# Mutating a nanobody against a bacterial low molecular weight tyrosine phosphatase

Target, a betaproteobacterial protein from this phosphatase family: MPTDLINVLFICGKNRWRSQTAEQMFAGHPDIACASASLSHDVDVAVTGELLEWAELIFVMEPEHKDKLSDRFKDHLRGKRVVCLGILDHYKYMDPALVKLLRIKVPPHLPGGGQVY

Starting nanobody: QVQLQESGGGLVQAGGSLRLSCAASGHTRNILIMGWFRQAPGKEREFVGAIERFGGSTSYADSVKDRFTISRDNAKNTVYLEMNNLKPEDTAVYYCAASRSLFAGIPEAGGYHYWGQGTQVTVSS

The two are predicted to dock like this:
Amino acid sequence: MPTDLINVLFICGKNRWRSQTAEQMFAGHPDIACASASLSHDVDVAVTGELLEWAELIFVMEPEHKDKLSDRFKDHLRGKRVVCLGILDHYKYMDPALVKLLRIKVPPHLPGGGQVY
Amino acid sequence: QVQLQESGGGLVQAGGSLRLSCAASGHTRNILIMGWFRQAPGKEREFVGAIERFGGSTSYADSVKDRFTISRDNAKNTVYLEMNNLKPEDTAVYYCAASRSLFAGIPEAGGYHYWGQGTQVTVSS
């Protein structure tokens, strides 16, 4: 491969529906590895310091998610890109409207200049 | 680029045990899941089990649950498949696979980005 992969983490607040949808959509992207997690403790995959250390590019869904992440994991975010997508908690997993929003908002931040996979 | 190399296959009597290894090399930092599939002659490739990089969570096909165990050594980038109480039905080529996505359909072969060349396991009655 001419370029190294970038480790991407998608984060939701209470559930993982938005972040897991993003992970599923971009799993085939040739230039990234991706995971999803939630800031809630009552989920199957919660955000941890280890997962944040793995990540190089972090997407959060709402501005308050960015604030919570910074408050709880200050030392793990040093040098990381954190991008807020501005997607509200109105969607279930793989909702077509959510998929459409993610196809527009995520690719501009990925290597390859906005190509969707 | 990630390369996967299986080892430890062979011929074993029914009721016996065998341990397979899968060593990963290359850009292994991107790997989030490693797993095992198998394919018997004339059959489709089927999921055996997988292990997640963080937290050590494992998943198994019902047909091997309680007989097979997956473990990992992250320092060596190696995953093991311990197979106990082997049956003739377990005869297959065993493939190691790796994914750079955490939830890309763990039991689905299409969710795995890298594959080994396979190692033969033959269980005689």

The site centred on the target's I32–S36 strand, flanked by helices carrying E23 and W54 and by loops around L5, R16 and D44. Nanobody CDR3 ran along the strand and reached E23, while CDR1 and CDR2 met W54. Numbering is sequential along each chain, not an antibody scheme.

All structures and binding effects here are model predictions, not experimental findings. Mutations are always in the nanobody, and each mutant was compared with its parent, the best design up to then.

## The central strand and flanking helices

F54S/L102P came out far behind in the prediction, with no reliable pose. Nanobody F54 had rested against target E50, L51 and W54, while L102 had hydrogen-bonded through its backbone to target E23 and C34. Serine offers little packing surface and proline lacks a backbone NH, so either could have been responsible.

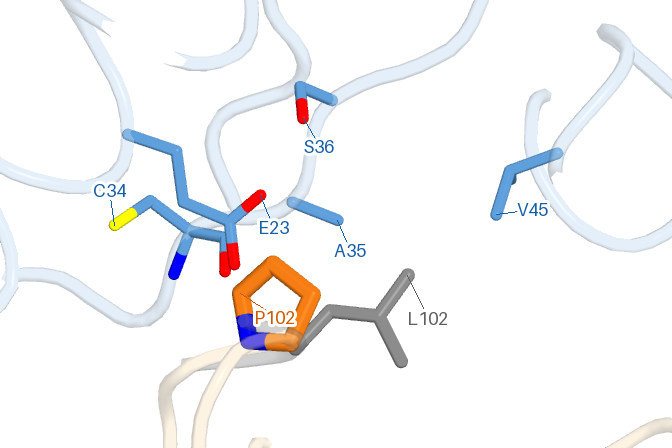
L102P overlaid on the parent's pose near target E23, C34 and A35, with the old side chain gray, the new one orange and target residues blue. The close-ups each come from a single predicted structure, whose polar contacts are dashed; a bond that most other predictions lack is treated as absent in the text.

L32A/F103T was far inferior by the score, and the model could not place it confidently. It shortened the leucine touching target W54 and the phenylalanine covering target R16, E23 and V45. The two effects could not be separated.

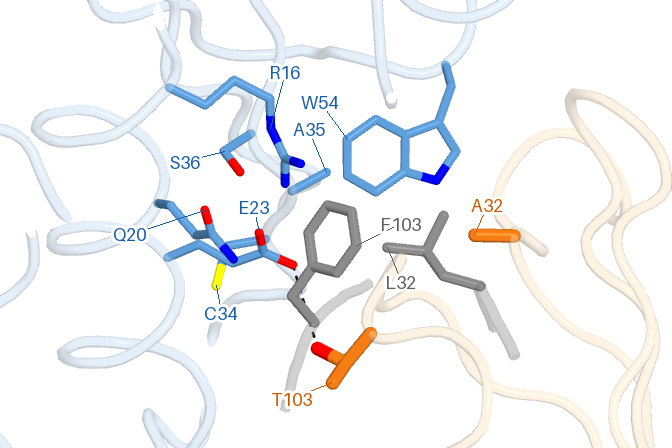
F103T and L32A with target R16, E23, C34 and W54.

R29W/F103W also fell far behind in the prediction, without a dependable complex. Tryptophan could not reproduce R29's salt bridge to target E56, and the larger ring at 103 may have fitted poorly beside target E23.

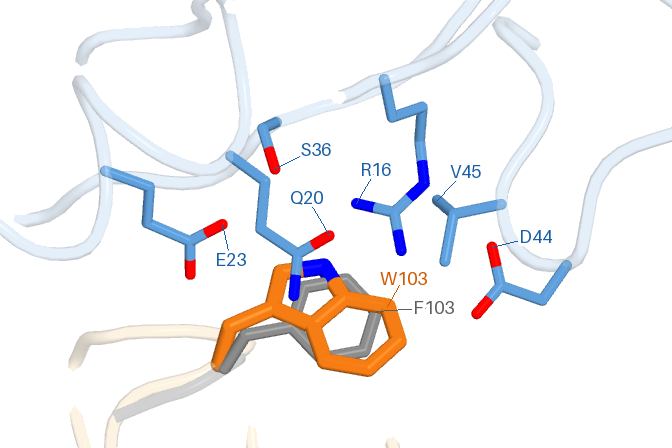
F103W among target R16, Q20, E23 and V45.

## CDR2, the D44 loop and neighbouring contacts

G55H/S57R came out ahead in the prediction and became the parent. Neither position had made steady contact before. Now H55 lay against target V45 and hydrogen-bonded to the A46 backbone, while R57 formed a salt bridge with target D44, despite the like charge of target R16 nearby. Extending the interface onto this loop probably helped.

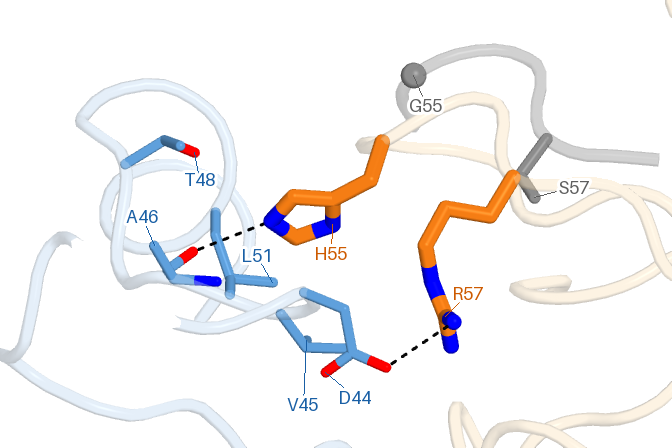
G55H and S57R beside target D44, V45 and A46.

N30H/R100Y finished about level with the parent and was not kept. H30 still touched target L5 and added a hydrogen bond to N7. Y100 still covered target L5 and A33 but lost arginine's bonds to the H29, I32 and C34 backbone, and nanobody S101 and L102 lost hydrogen bonds too. The contacts did not explain why this cost so little.

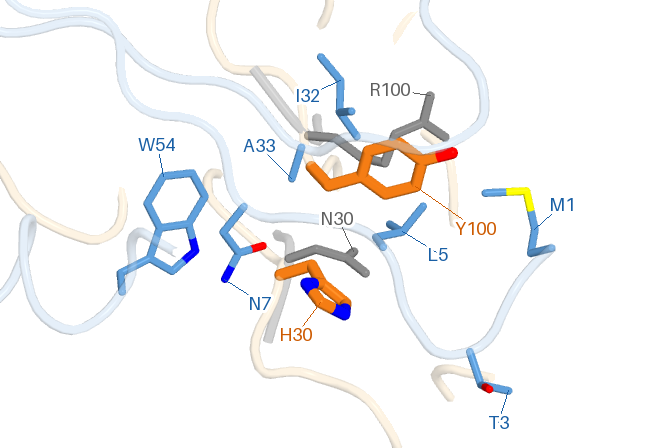
R100Y and N30H near target L5, N7, I32 and A33.

By the score, F54R/R100A was far inferior, and no convincing pose emerged. It put a charge against the hydrophobic target L51 and W54 and removed the side chain that reached the backbone of target H29 and I32. Both changes were plausible liabilities.

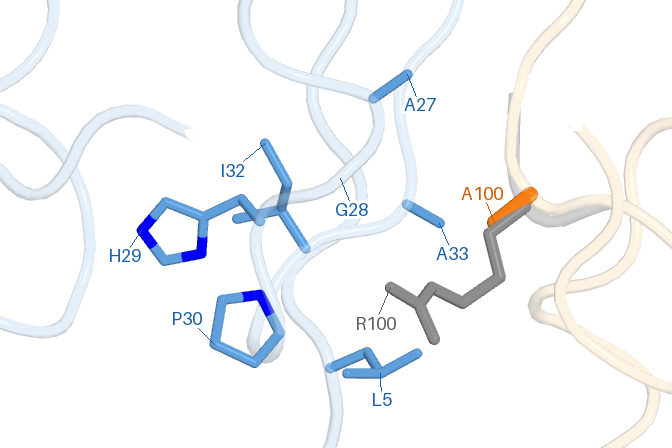
R100A overlaid on the parent's pose near target H29, I32 and A33.

I31V/R57L/S101A/I106T was superior by the score, and all four mutations were carried forward. L57 kept contact with target D44, giving up the salt bridge but also the potential repulsion from target R16. A101 traded a hydrogen bond to target E23 for packing against A27. Positions 31 and 106 made no steady contact before or after. No single mutation could be credited, but the salt bridge appeared dispensable.

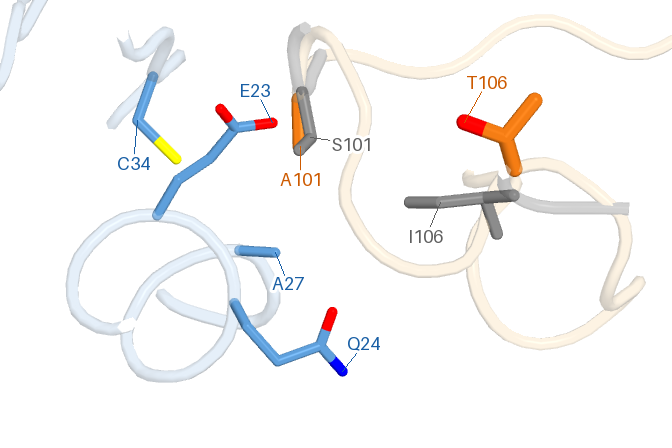
S101A and I106T with target E23, Q24 and A27.

## The L5 loop, the strand and the W54 helix

The prediction put N30F/F54Y/L102Q/H113W far behind. F30 extended from target L5 onto N7 and A33, Y54 kept phenylalanine's partners, and Q102 added a hydrogen bond to the target S36 backbone. However, W113 exchanged histidine's bond to the target A27 backbone for contact with G28, and nanobody A104 let go of target E23. Those losses, or the cost of burying polar groups, may have outweighed the gains.

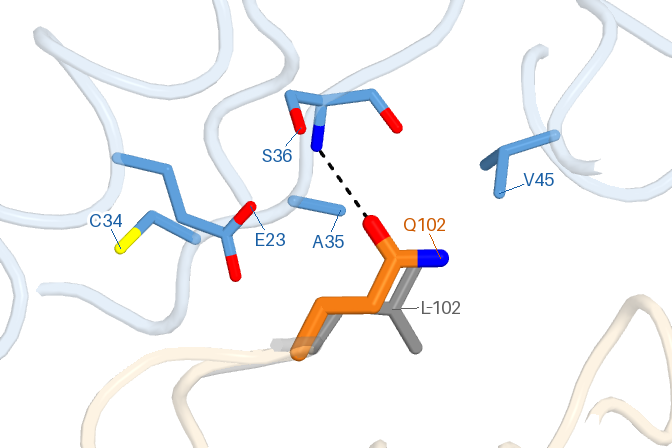
L102Q beside target E23, C34, A35 and S36.

N30Y/I33A came out ahead in the prediction and became the parent. Where asparagine had touched only target L5, Y30 spread across target D4, L5 and A33 and hydrogen-bonded to the L5 backbone. Nanobody position 33 stayed out of steady contact, and A104 lost its hold on target E23 and Q24. Tyrosine's broad ring and added hydrogen bond were the likelier benefit, though not tested alone.

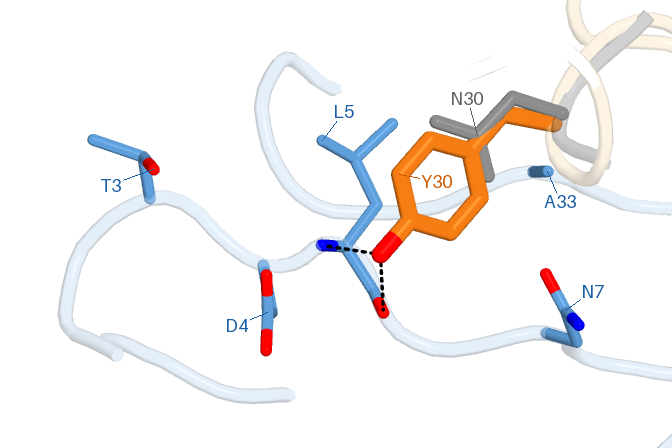
N30Y against target D4, L5, N7 and A33.

R53F/L102K proved far inferior by the score. R53 had only grazed target W54, and F53 found no steady partner. K102 preserved leucine's contacts, but may have paid for placing a charge against target A35. Nanobody F103 also slipped off target R16 and V45, and R29 lost its backbone bond to target W54.

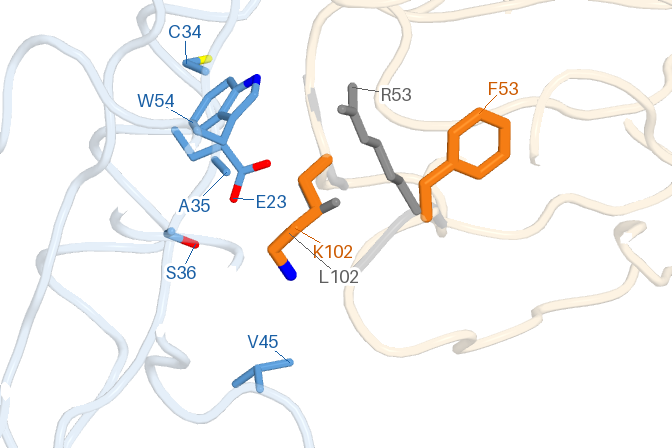
L102K and R53F with target E23, C34, A35 and W54.

Y30N/F54I landed far behind in the prediction. Restoring asparagine shrank the contact at 30 to target L5 alone. I54 reached target L51 but no longer E50 or W54, suggesting that a smaller, branched side chain could not span this helix face as phenylalanine had.

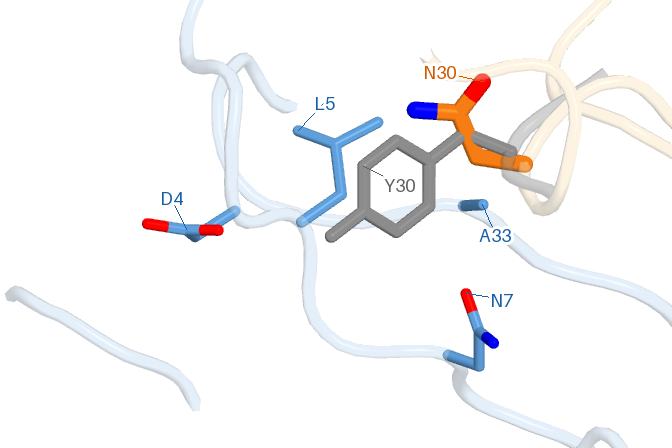
Y30N near target D4, L5, N7 and A33.

## CDR3 at E23 and CDR1 at W54

L102I/F103Y was inferior by the score, though less severely. I102 retained leucine's contacts, while Y103 stayed on target E23 but lost R16 and V45. The added hydroxyl may have displaced the ring, although isoleucine's branching could also have mattered.

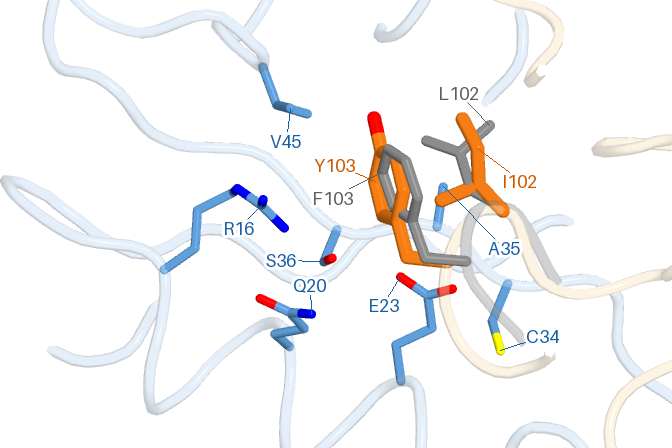
F103Y and L102I with target R16, E23, A35 and V45.

F103T/T106I came out ahead in the prediction and was carried forward. T103 replaced aromatic packing with hydrogen bonds to target R16 and E23, keeping its backbone bond to E23. Nanobody A104 regained target E23 and Q24, while A101 eased off A27. The restored I106 made no steady contact. A small hydroxyl-bearing residue seemed to suit this charged spot. The earlier setback with F103T therefore probably reflected L32A or the different background.

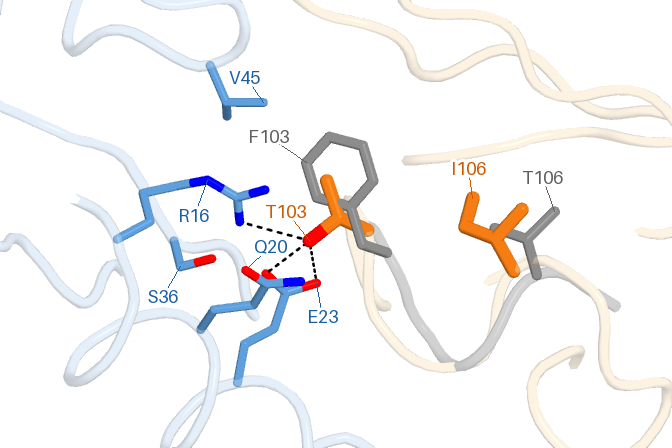
F103T and T106I with target R16, Q20 and E23.

R29I/L32G/A101Y/L102F was far inferior by the score and gave no trustworthy pose. It removed R29's salt bridge, by then with target D4, and L32's packing against target C34 and W54. It also put large rings at 101 and 102, beside the target strand, where crowding was possible.

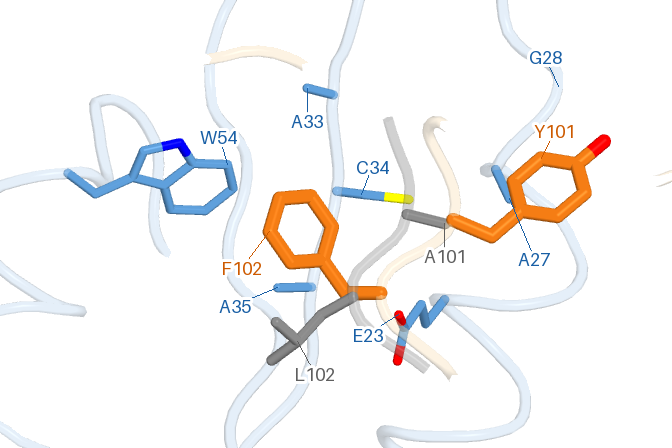
L102F and A101Y near target E23, A27, C34 and A35.

R100Y/G105A trailed far behind in the prediction. Y100 kept contact with target L5 and A33 and the backbone pairing with C34, but lost the bonds to H29 and I32. G105 had brushed target Q24, whereas A105 made no steady contact. Since R100Y had earlier appeared in a neutral mutant, alanine may have disturbed the loop's shape, or tyrosine's cost depended on the background.

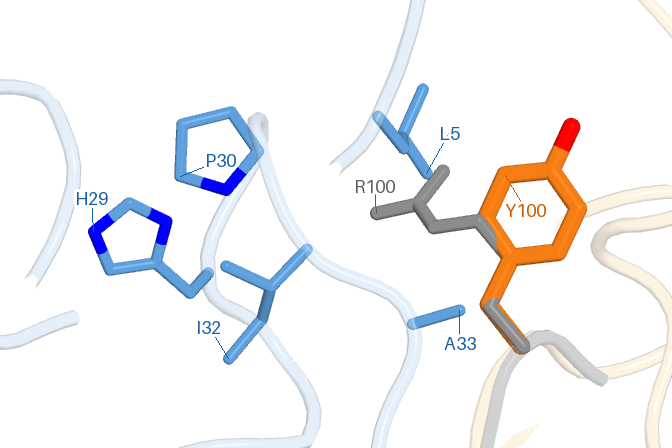
R100Y beside target L5, H29, I32 and A33.

R29K/L32F came out far behind in the prediction, with its placement unresolved. Lysine kept the charge that had paired with target D4 but lacked arginine's hydrogen-bonding geometry. Phenylalanine may have been too bulky for leucine's place against target C34 and W54.

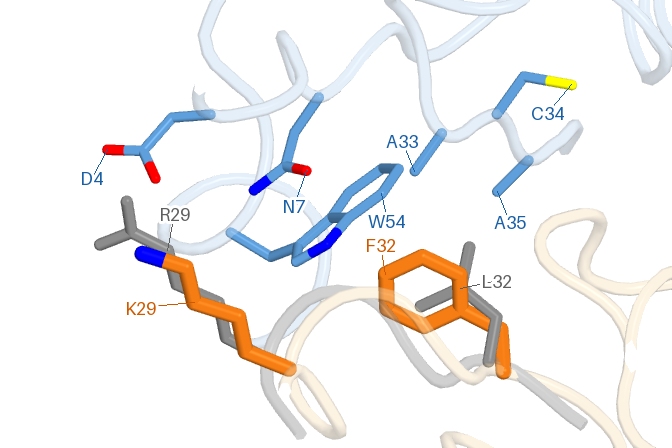
L32F and R29K near target D4, C34 and W54.

## The interface as a whole

The best design was the F103T/T106I mutant, which was far superior to the start by the score and had a confidently modelled interface. Overall it carried N30Y/I31V/I33A/G55H/S57L/S101A/F103T.

Final nanobody: QVQLQESGGGLVQAGGSLRLSCAASGHTRYVLAMGWFRQAPGKEREFVGAIERFHGLTSYADSVKDRFTISRDNAKNTVYLEMNNLKPEDTAVYYCAASRALTAGIPEAGGYHYWGQGTQVTVSS

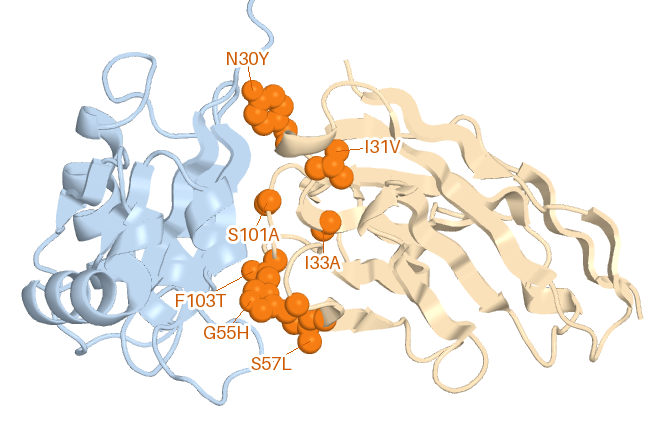
The final complex, with the target pale blue, the nanobody pale orange and side chains that differ from the start as orange spheres.

The predictions favored a CDR3 whose backbone paired with target C34 and bonded to E23. That loop carried arginine at 100 for the target H29 and I32 backbone, a small residue at 101, leucine at 102 against target A35, and threonine at 103 for target R16 and E23. Nanobody H113 added a bond to the target A27 backbone.

Around that core, they favored nanobody R29 near target D4, aromatic Y30 over target L5, and hydrophobic L32 and F54 against target W54. Nanobody H55 and L57 covered the target's D44–A46 loop without needing a salt bridge.

The changes to avoid were replacing nanobody R29, L32, F54 or L102, or enlarging the ring at 103. Every such mutant came out behind in the prediction, although each carried multiple mutations, so the cost of any single change remained uncertain.